The target is the bacterial molybdopterin synthase sulfur carrier subunit.

Target sequence: MRSRNMMVITAKFFATFREVVGTNNLEMHVDRRAVVSNIIDVLEQQYPAFEGRLRKLALVAVNETYVQRQQKLQPKDVVAFFPPVSGG

Starting nanobody, numbered sequentially along the chain: QVQLQESGGGLVQPGGSLRLSCAASGRSISNYNASWFRQAPGKEREFVAVAFSDGGLTFYADSVQGRFTVSRDDAKNTVYLQMNSLKPEDTAVYYCAIGRRRRGDKRETYWGQGTQVTVSA

Predicted starting complex, target first:
């Protein structure tokens, strides 16, 4: 029952975000209704070393297109998280 | 002001089931995401599951996916964790937590005291 409401997406992490997770790719089993902000909240709980930085700072692309945190996800989406380029 | 009390832990054989409850008082949980964490002796506390306040979305750690079910009953101010097909590696103290974003980037988080689950032959 529950596996039918789930999908697989790939999270990609760049720069310092990659260091927190310990890999640049992570497969995630997520609810088919998930949006980007749900993924961020789960990742912050799984990797406390983000310390809110993923939530506050990440630039997010889905399949190489920048999106807002309300973006709905689809099966096999690739969700990439970039820290912002430092201006200071 | 917010208090969380877990219950339902105990000793169970491998393959068995337990249902944990987390009763909240002092504030309604309806605007909070509800999570379960666990900590085995000598290990860091780890995420188990979350039930989001909106939409009823749930997420699970890979190690429990398909075996555990998190749920919430906002009318009873209670969060549940149904644990099926239990394994010895599930042995831990289980903690309930609720959290939400406040204005700006502040987070508001409350933790329970924990309940022991022991899976042993």
């Amino acid at each position: 029952m529950r596996s039918r409401n789930m999908m697989v997406i790939t999270a990609k992490f760049f720069a310092t975000f990659r260091e927190v997770v310990g890999t640049n790719n992570l497969e995630m089993h997520v609810d088919r209704r998930a949006v980007v902000s749900n993924i961020i909240d789960v990742l912050e709980q799984q990797y406390p070393a983000f310390e809110g930085r993923l939530r506050k700072l990440a630039l997010v692309a889905v399949n190489e297109t920048y999106v807002q945190r309300q973006q709905k996800l689809q099966p096999k989406d690739v969700v990439a998280f970039f820290p912002p380029v430092s201006g200071g | 002001q917010v208090q969380l009390q877990e219950s339902g832990g105990g000793l169970v054989q491998p393959g068995g089931s337990l249902r944990l409850s987390c009763a909240a008082s002092g504030r309604s949980i309806s605007n909070y995401n509800a999570s379960w964490f666990r900590q085995a002796p000598g290990k860091e506390r780890e995420f188990v599951a979350v039930a989001f306040s909106d939409g009823g979305l749930t997420f699970y750690a890979d190690s429990v996916q398909g075996r555990f079910t998190v749920s919430r009953d906002d009318a009873k101010n209670t969060v549940y964790l149904q644990m099926n097909s239990l394994k010895p590696e599930d042995t831990a103290v289980y903690y309930c937590a609720i959290g939400r974003r406040r204005r700006g980037d502040k987070r508001e988080t409350y933790w329970g005291q924990g309940t022991q689950v022991t899976v042993s032959a």

Every structure and binding outcome described here is a computational prediction, not a measurement.

What does p.Gly56Asn do in the binder's CDR2 loop? Gly56 only grazes the target's Arg33. The swap is predicted to be neutral, so the starting design remains the baseline. Asn56 is just as peripheral, and its amide apparently finds nothing useful to do.

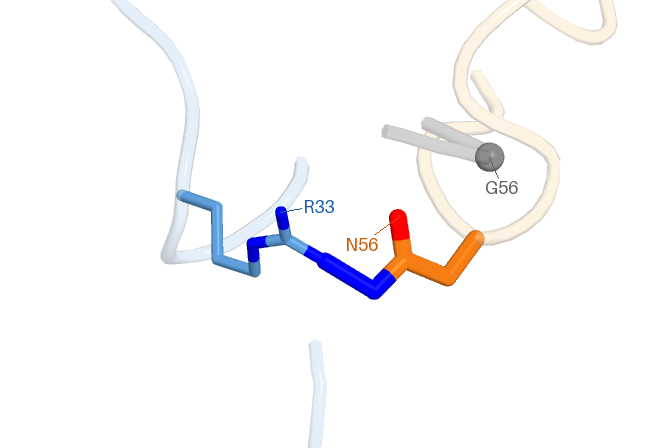
The p.Gly56Asn swap near target Arg33, with the old side chain gray, the new one orange and target residues blue. Each close-up shows one of several predicted models, with close polar atoms joined by dashes; the text follows the consensus of the predictions, so the two can differ.

What about p.Gly55Arg, next door? Gly55 hydrogen-bonds through its backbone to target Arg33. This mutant is predicted to bind more tightly and becomes the baseline. The arginine keeps that bond and adds others to the target's Arg33 backbone and Asn38. These probably outweigh a salt bridge lost between binder Asp105 and target Lys56.

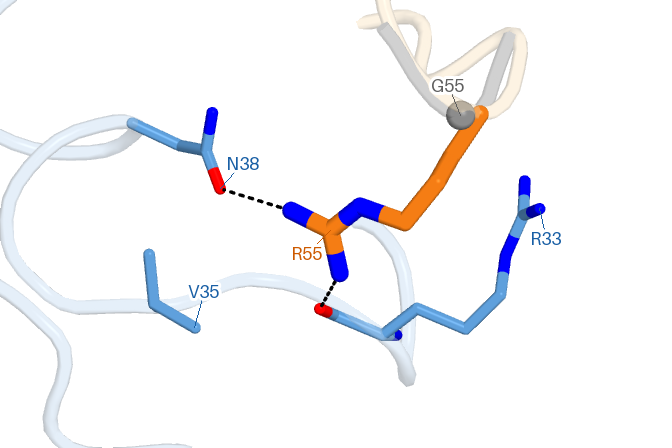
The p.Gly55Arg swap with target Arg33, Val35 and Asn38.

How does p.Phe52Leu/p.Leu57Ala fare? In CDR2, Phe52 rests against the target's helical Asn38, Asp41 and Val42, and Leu57 against Asp31, Arg33 and Asn38. The mutant is expected to be a much weaker binder. It cannot be placed reliably on the target, and the pair alone does not show which swap is responsible.

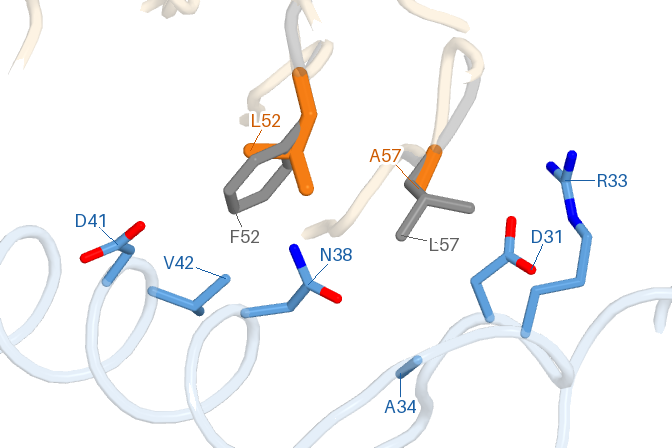
The p.Phe52Leu/p.Leu57Ala mutant overlaid on the baseline pose, by target Asp31, Arg33, Asn38 and Val42.

What happens with p.Arg55Leu? The binder's Arg55 hydrogen-bonds to target Arg33 and Asn38. The swap is predicted to be strongly deleterious. No dependable binding mode emerges, plausibly because a hydrocarbon side chain cannot supply arginine's hydrogen bonds.

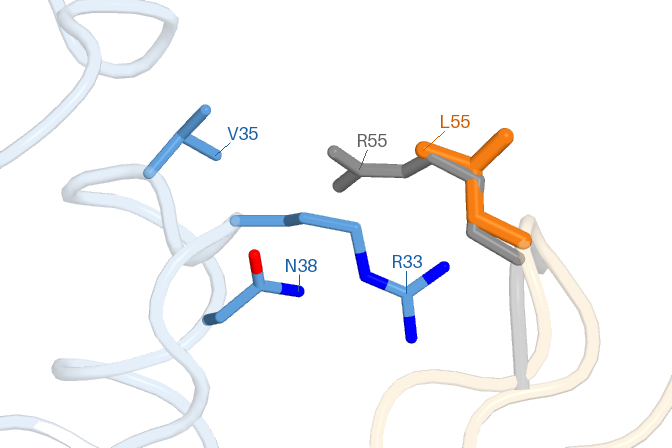
The p.Arg55Leu swap with target Arg33, Val35 and Asn38.

What is the effect of p.Leu57Ser/p.Thr58Phe in CDR2? Leu57 lies against target Asp31, Arg33 and Asn38, while Thr58 just brushes Met6 and Asp31. This mutant is predicted to bind far more weakly, and its position on the target is uncertain. Both mutants that shrink Leu57 fare poorly, suggesting that its bulk matters, though each carries a second swap.

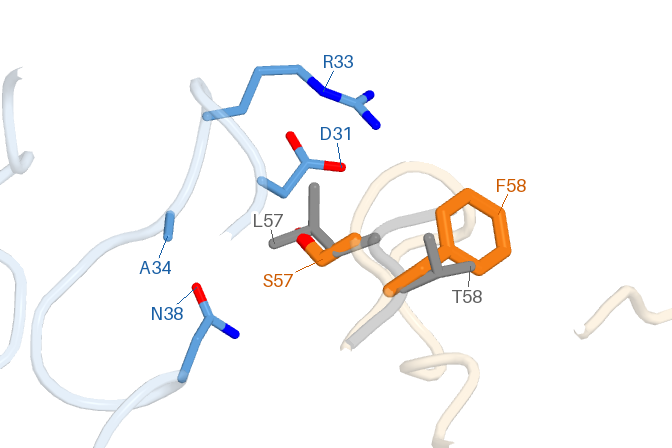
The p.Leu57Ser/p.Thr58Phe mutant overlaid on the baseline pose, by target Asp31, Arg33 and Asn38.

How does p.Arg55Ser compare, with a small polar residue replacing the binder's link to target Arg33 and Asn38? A much weaker binder is expected. Serine retains only the bond from its own backbone to Arg33, and is presumably too short to make the others.

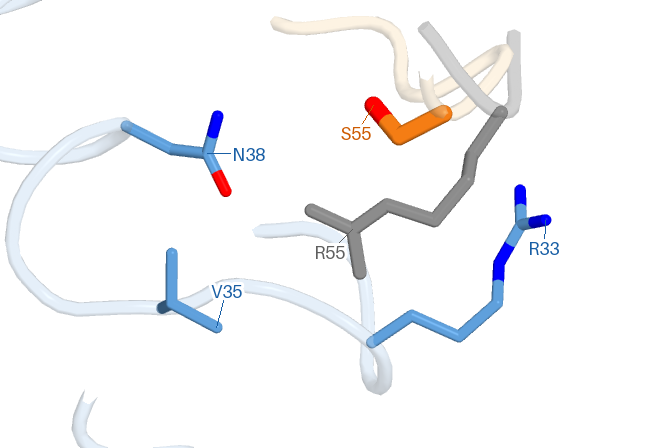
The p.Arg55Ser swap with target Arg33, Val35 and Asn38.

What comes of p.Phe52Tyr/p.Arg55Gln? Binder Phe52 covers target Asn38, Asp41 and Val42, and binder Arg55 bonds to Arg33 and Asn38. Together the swaps are predicted to be highly deleterious. The model settles on no clear arrangement, so the added hydroxyl, the missing arginine or both could be the cause.

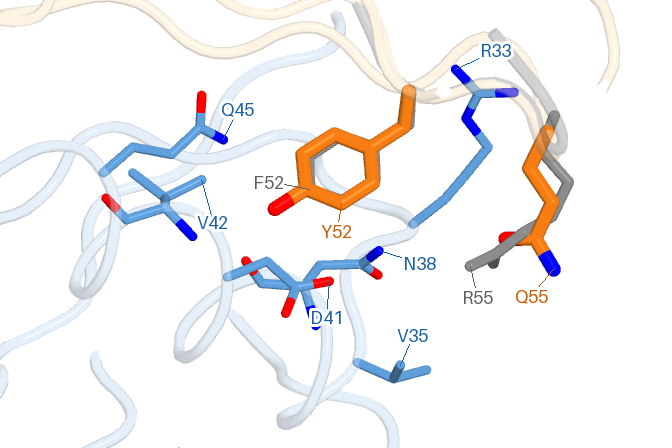
The p.Phe52Tyr/p.Arg55Gln mutant overlaid on the baseline pose, by target Arg33, Asn38, Asp41 and Val42.

And p.Phe59Tyr/p.Arg107Tyr? Phe59 in CDR2 contacts target Val30, Ala34, Asn38, Ile39 and Val42, while Arg107 in CDR3 sits against the target's like-charged Arg55. The mutant is expected to be a stronger binder, and both swaps join the baseline. Tyr59 keeps Val42 and lies along the strand at Met28, His29 and Val30. Tyr107 still touches target Arg55, now without charge repulsion. Either change could explain the gain.

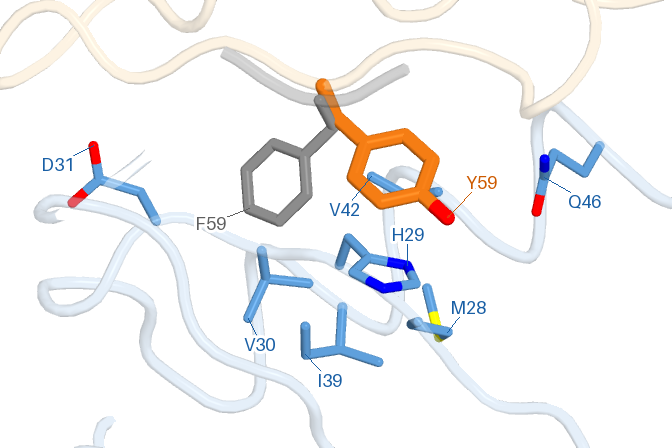
The p.Phe59Tyr swap with target Met28, His29, Val30 and Val42.

What does p.Ser35Ala do in CDR1? Ser35 hydrogen-bonds to Gln45 on the target's helix. The mutant is predicted to bind much more weakly. It has no reliable docked position, and since only a hydroxyl is removed, that bond looks like an important anchor.

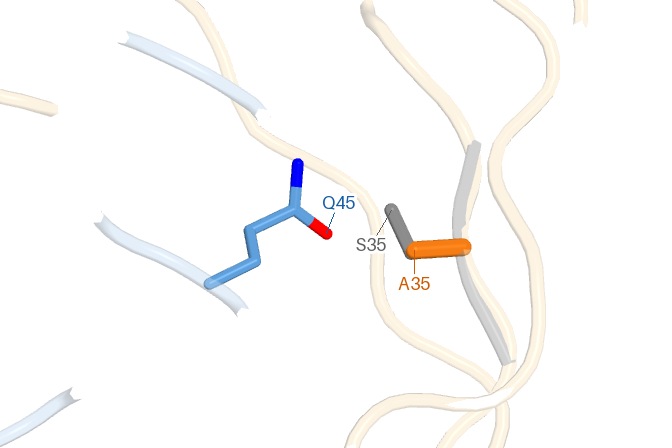
The p.Ser35Ala mutant overlaid on the baseline pose, by target Gln45.

Where does p.Arg55His leave the binder? The arginine it replaces bonds to target Arg33 and Asn38. This swap is predicted to be severely deleterious. Like serine, histidine keeps just its backbone bond to Arg33. Its ring can donate hydrogen bonds but probably lacks the necessary reach.

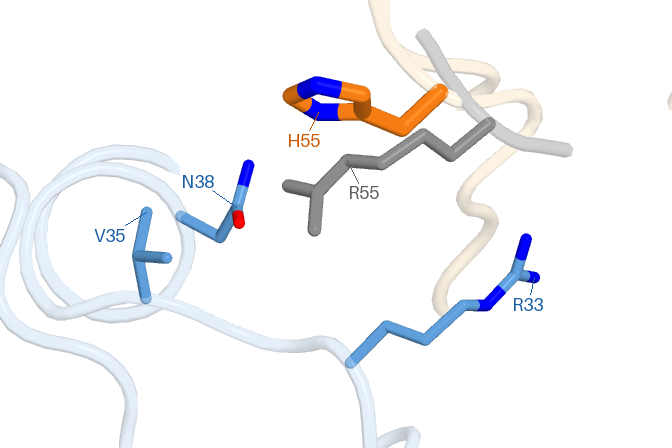
The p.Arg55His swap with target Arg33, Val35 and Asn38.

What does p.Phe52Leu do alone? Phe52 sits on target Asn38, Asp41 and Val42. The mutant is predicted to bind more tightly and is the new baseline. Leucine covers the same residues, and its smaller size may let the binder settle differently. Binder Asn33 now meets target Asp41 and Gln45, and binder Phe37 meets Pro48. In exchange, Phe47 leaves target Gln45, Leu57 leaves target Arg33, and binder Arg55 loses the bond from its own backbone. This casts suspicion on Ala57 in the earlier pair, although the baseline has since changed.

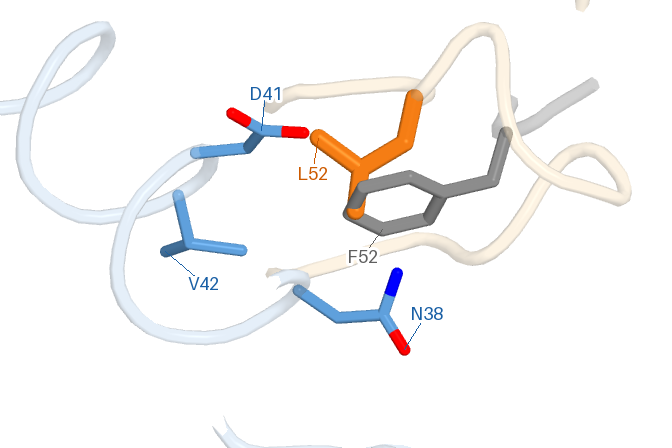
The p.Phe52Leu swap with target Asn38, Asp41 and Val42.

How about p.Ala97Ser, at the base of CDR3? Ala97 makes only glancing contact with target Gln45. The swap is predicted to be neutral and is not kept. Serine remains at the fringe, with no hydrogen bond to the target.

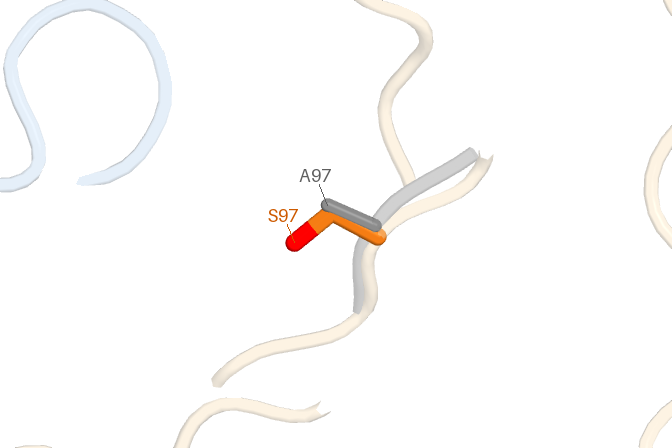
The p.Ala97Ser swap, with no target residue close enough to be drawn.

What follows from p.Asn33Asp in CDR1? The binder's Asn33 leans on target Asp41 and Gln45, with a backbone hydrogen bond to the latter. A far weaker binder is expected. Aspartate still touches Gln45 but loses the bond and brings a negative charge close to Asp41. With the shape almost unchanged, repulsion is the likely cause.

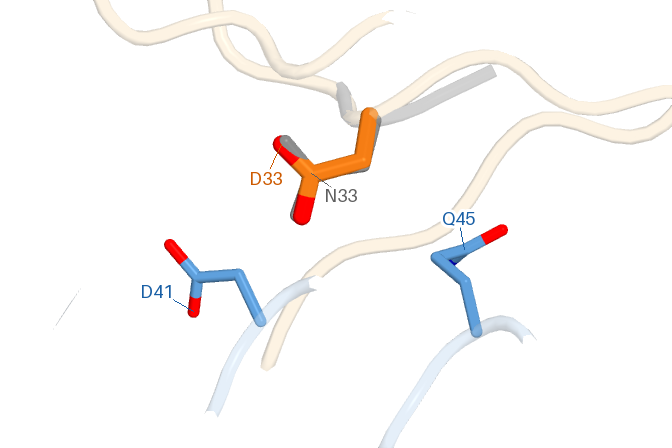
The p.Asn33Asp swap with target Asp41 and Gln45.

What does the reversion p.Arg55Gly do in this baseline? Binder Arg55 now bonds to the target's Arg33 backbone and Asn38. The mutant is predicted to bind more weakly. Glycine makes no lasting contact, and binder Asn33 slips off target Asp41, which suggests that the arginine also steadies neighboring contacts.

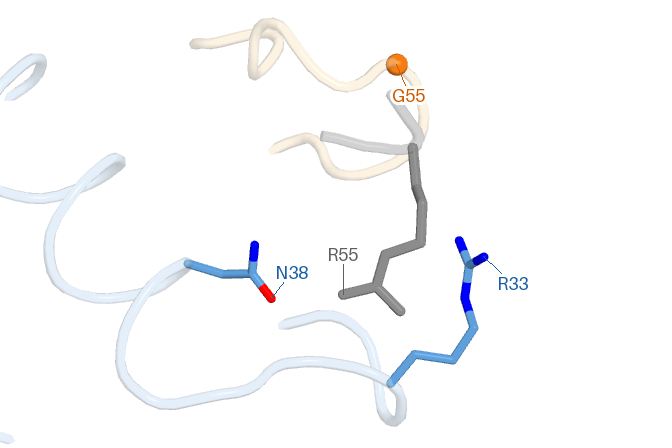
The p.Arg55Gly swap with target Arg33 and Asn38.

How does p.Ser35Lys/p.Asp105Glu perform? Ser35 bonds to target Gln45, and Asp105 in CDR3 forms a salt bridge with target Lys56, present again in this baseline. The combination is predicted to be deleterious. Lys35 touches Gln45 without bonding, and Glu105 has no stable partner. Binder Phe47 regains Gln45, but Asn33, Val50 and Tyr107 lose target Asp41, Val42 and Gly52, respectively. Both longer side chains may fit poorly, though their effects cannot be separated.

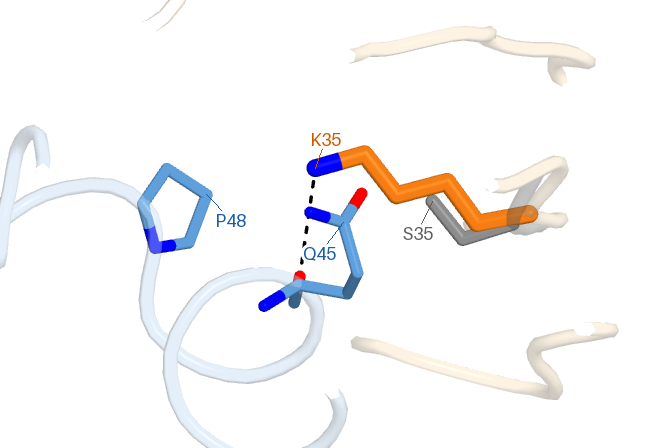
The p.Ser35Lys swap with target Gln45 and Pro48.

What is the result of p.Leu52Ile/p.Asp54Tyr in CDR2? Leu52 contacts target Asn38, Asp41 and Val42, and Asp54 hydrogen-bonds to Asn38. The mutant is expected to be a much weaker binder. Ile52 no longer reaches Asn38, and Tyr54 merely rests against it. Binder Arg55 also loses its bond there, and Tyr59 leaves target Val30. Disruption around Asn38 is a plausible cause, and either swap could contribute.

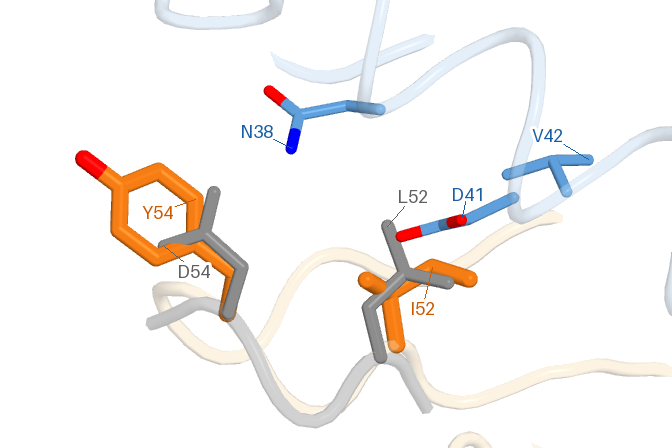
The p.Leu52Ile/p.Asp54Tyr swaps with target Asn38, Asp41 and Val42.

What about p.Asp54Leu, at that same hydrogen bond to target Asn38? This mutant is predicted to bind far more weakly. Leucine has no persistent target contact. Binder Arg55 loses its bond to Asn38, Asn33 leaves target Asp41, and the Asp105 salt bridge breaks. The aspartate seems to support a wider polar network that a nonpolar residue of similar size cannot.

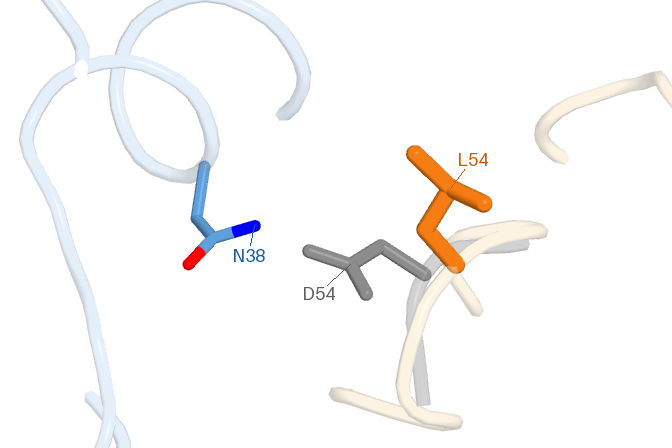
The p.Asp54Leu swap with target Asn38.

The best design overall is p.Phe52Leu/p.Gly55Arg/p.Phe59Tyr/p.Arg107Tyr, which has a confidently modelled interface and is predicted to bind much more tightly than the starting nanobody.

Final sequence: QVQLQESGGGLVQPGGSLRLSCAASGRSISNYNASWFRQAPGKEREFVAVALSDRGLTYYADSVQGRFTVSRDDAKNTVYLQMNSLKPEDTAVYYCAIGRRRRGDKYETYWGQGTQVTVSA

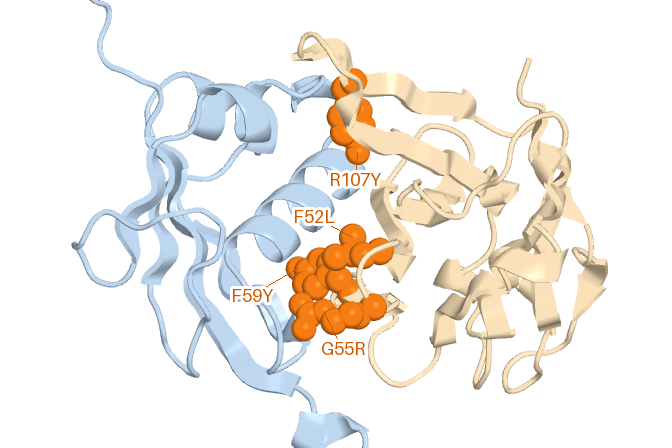
The final complex, with the target pale blue, the binder pale orange and side chains that differ from the start as orange spheres.

So what does this target want from a binder? The predictions favor hydrogen bonds to its helix and adjoining loop. Binder Asp54 and Arg55 hold target Asn38, the arginine also reaches the target's Arg33 backbone, and the small hydroxyl side chain of Ser35 holds target Gln45. Between these anchors, leucine is preferred to phenylalanine at binder position 52, over target Val42, and neutral asparagine suits position 33, beside target Asp41.

With less certainty, since they change only in pairs, the predictions also favor the binder's bulky Leu57, Tyr59 along the target's strand, Asp105 opposite target Lys56, and uncharged Tyr107, which ends up against target Glu44, Glu51 and Gly52 and bonded to Gln45. The swaps tried at binder positions 56 and 97 make little difference. The modelled results argue against putting a negative charge beside target Asp41, shortening the binder's Arg55, or trading a hydrogen-bonding anchor for a nonpolar side chain.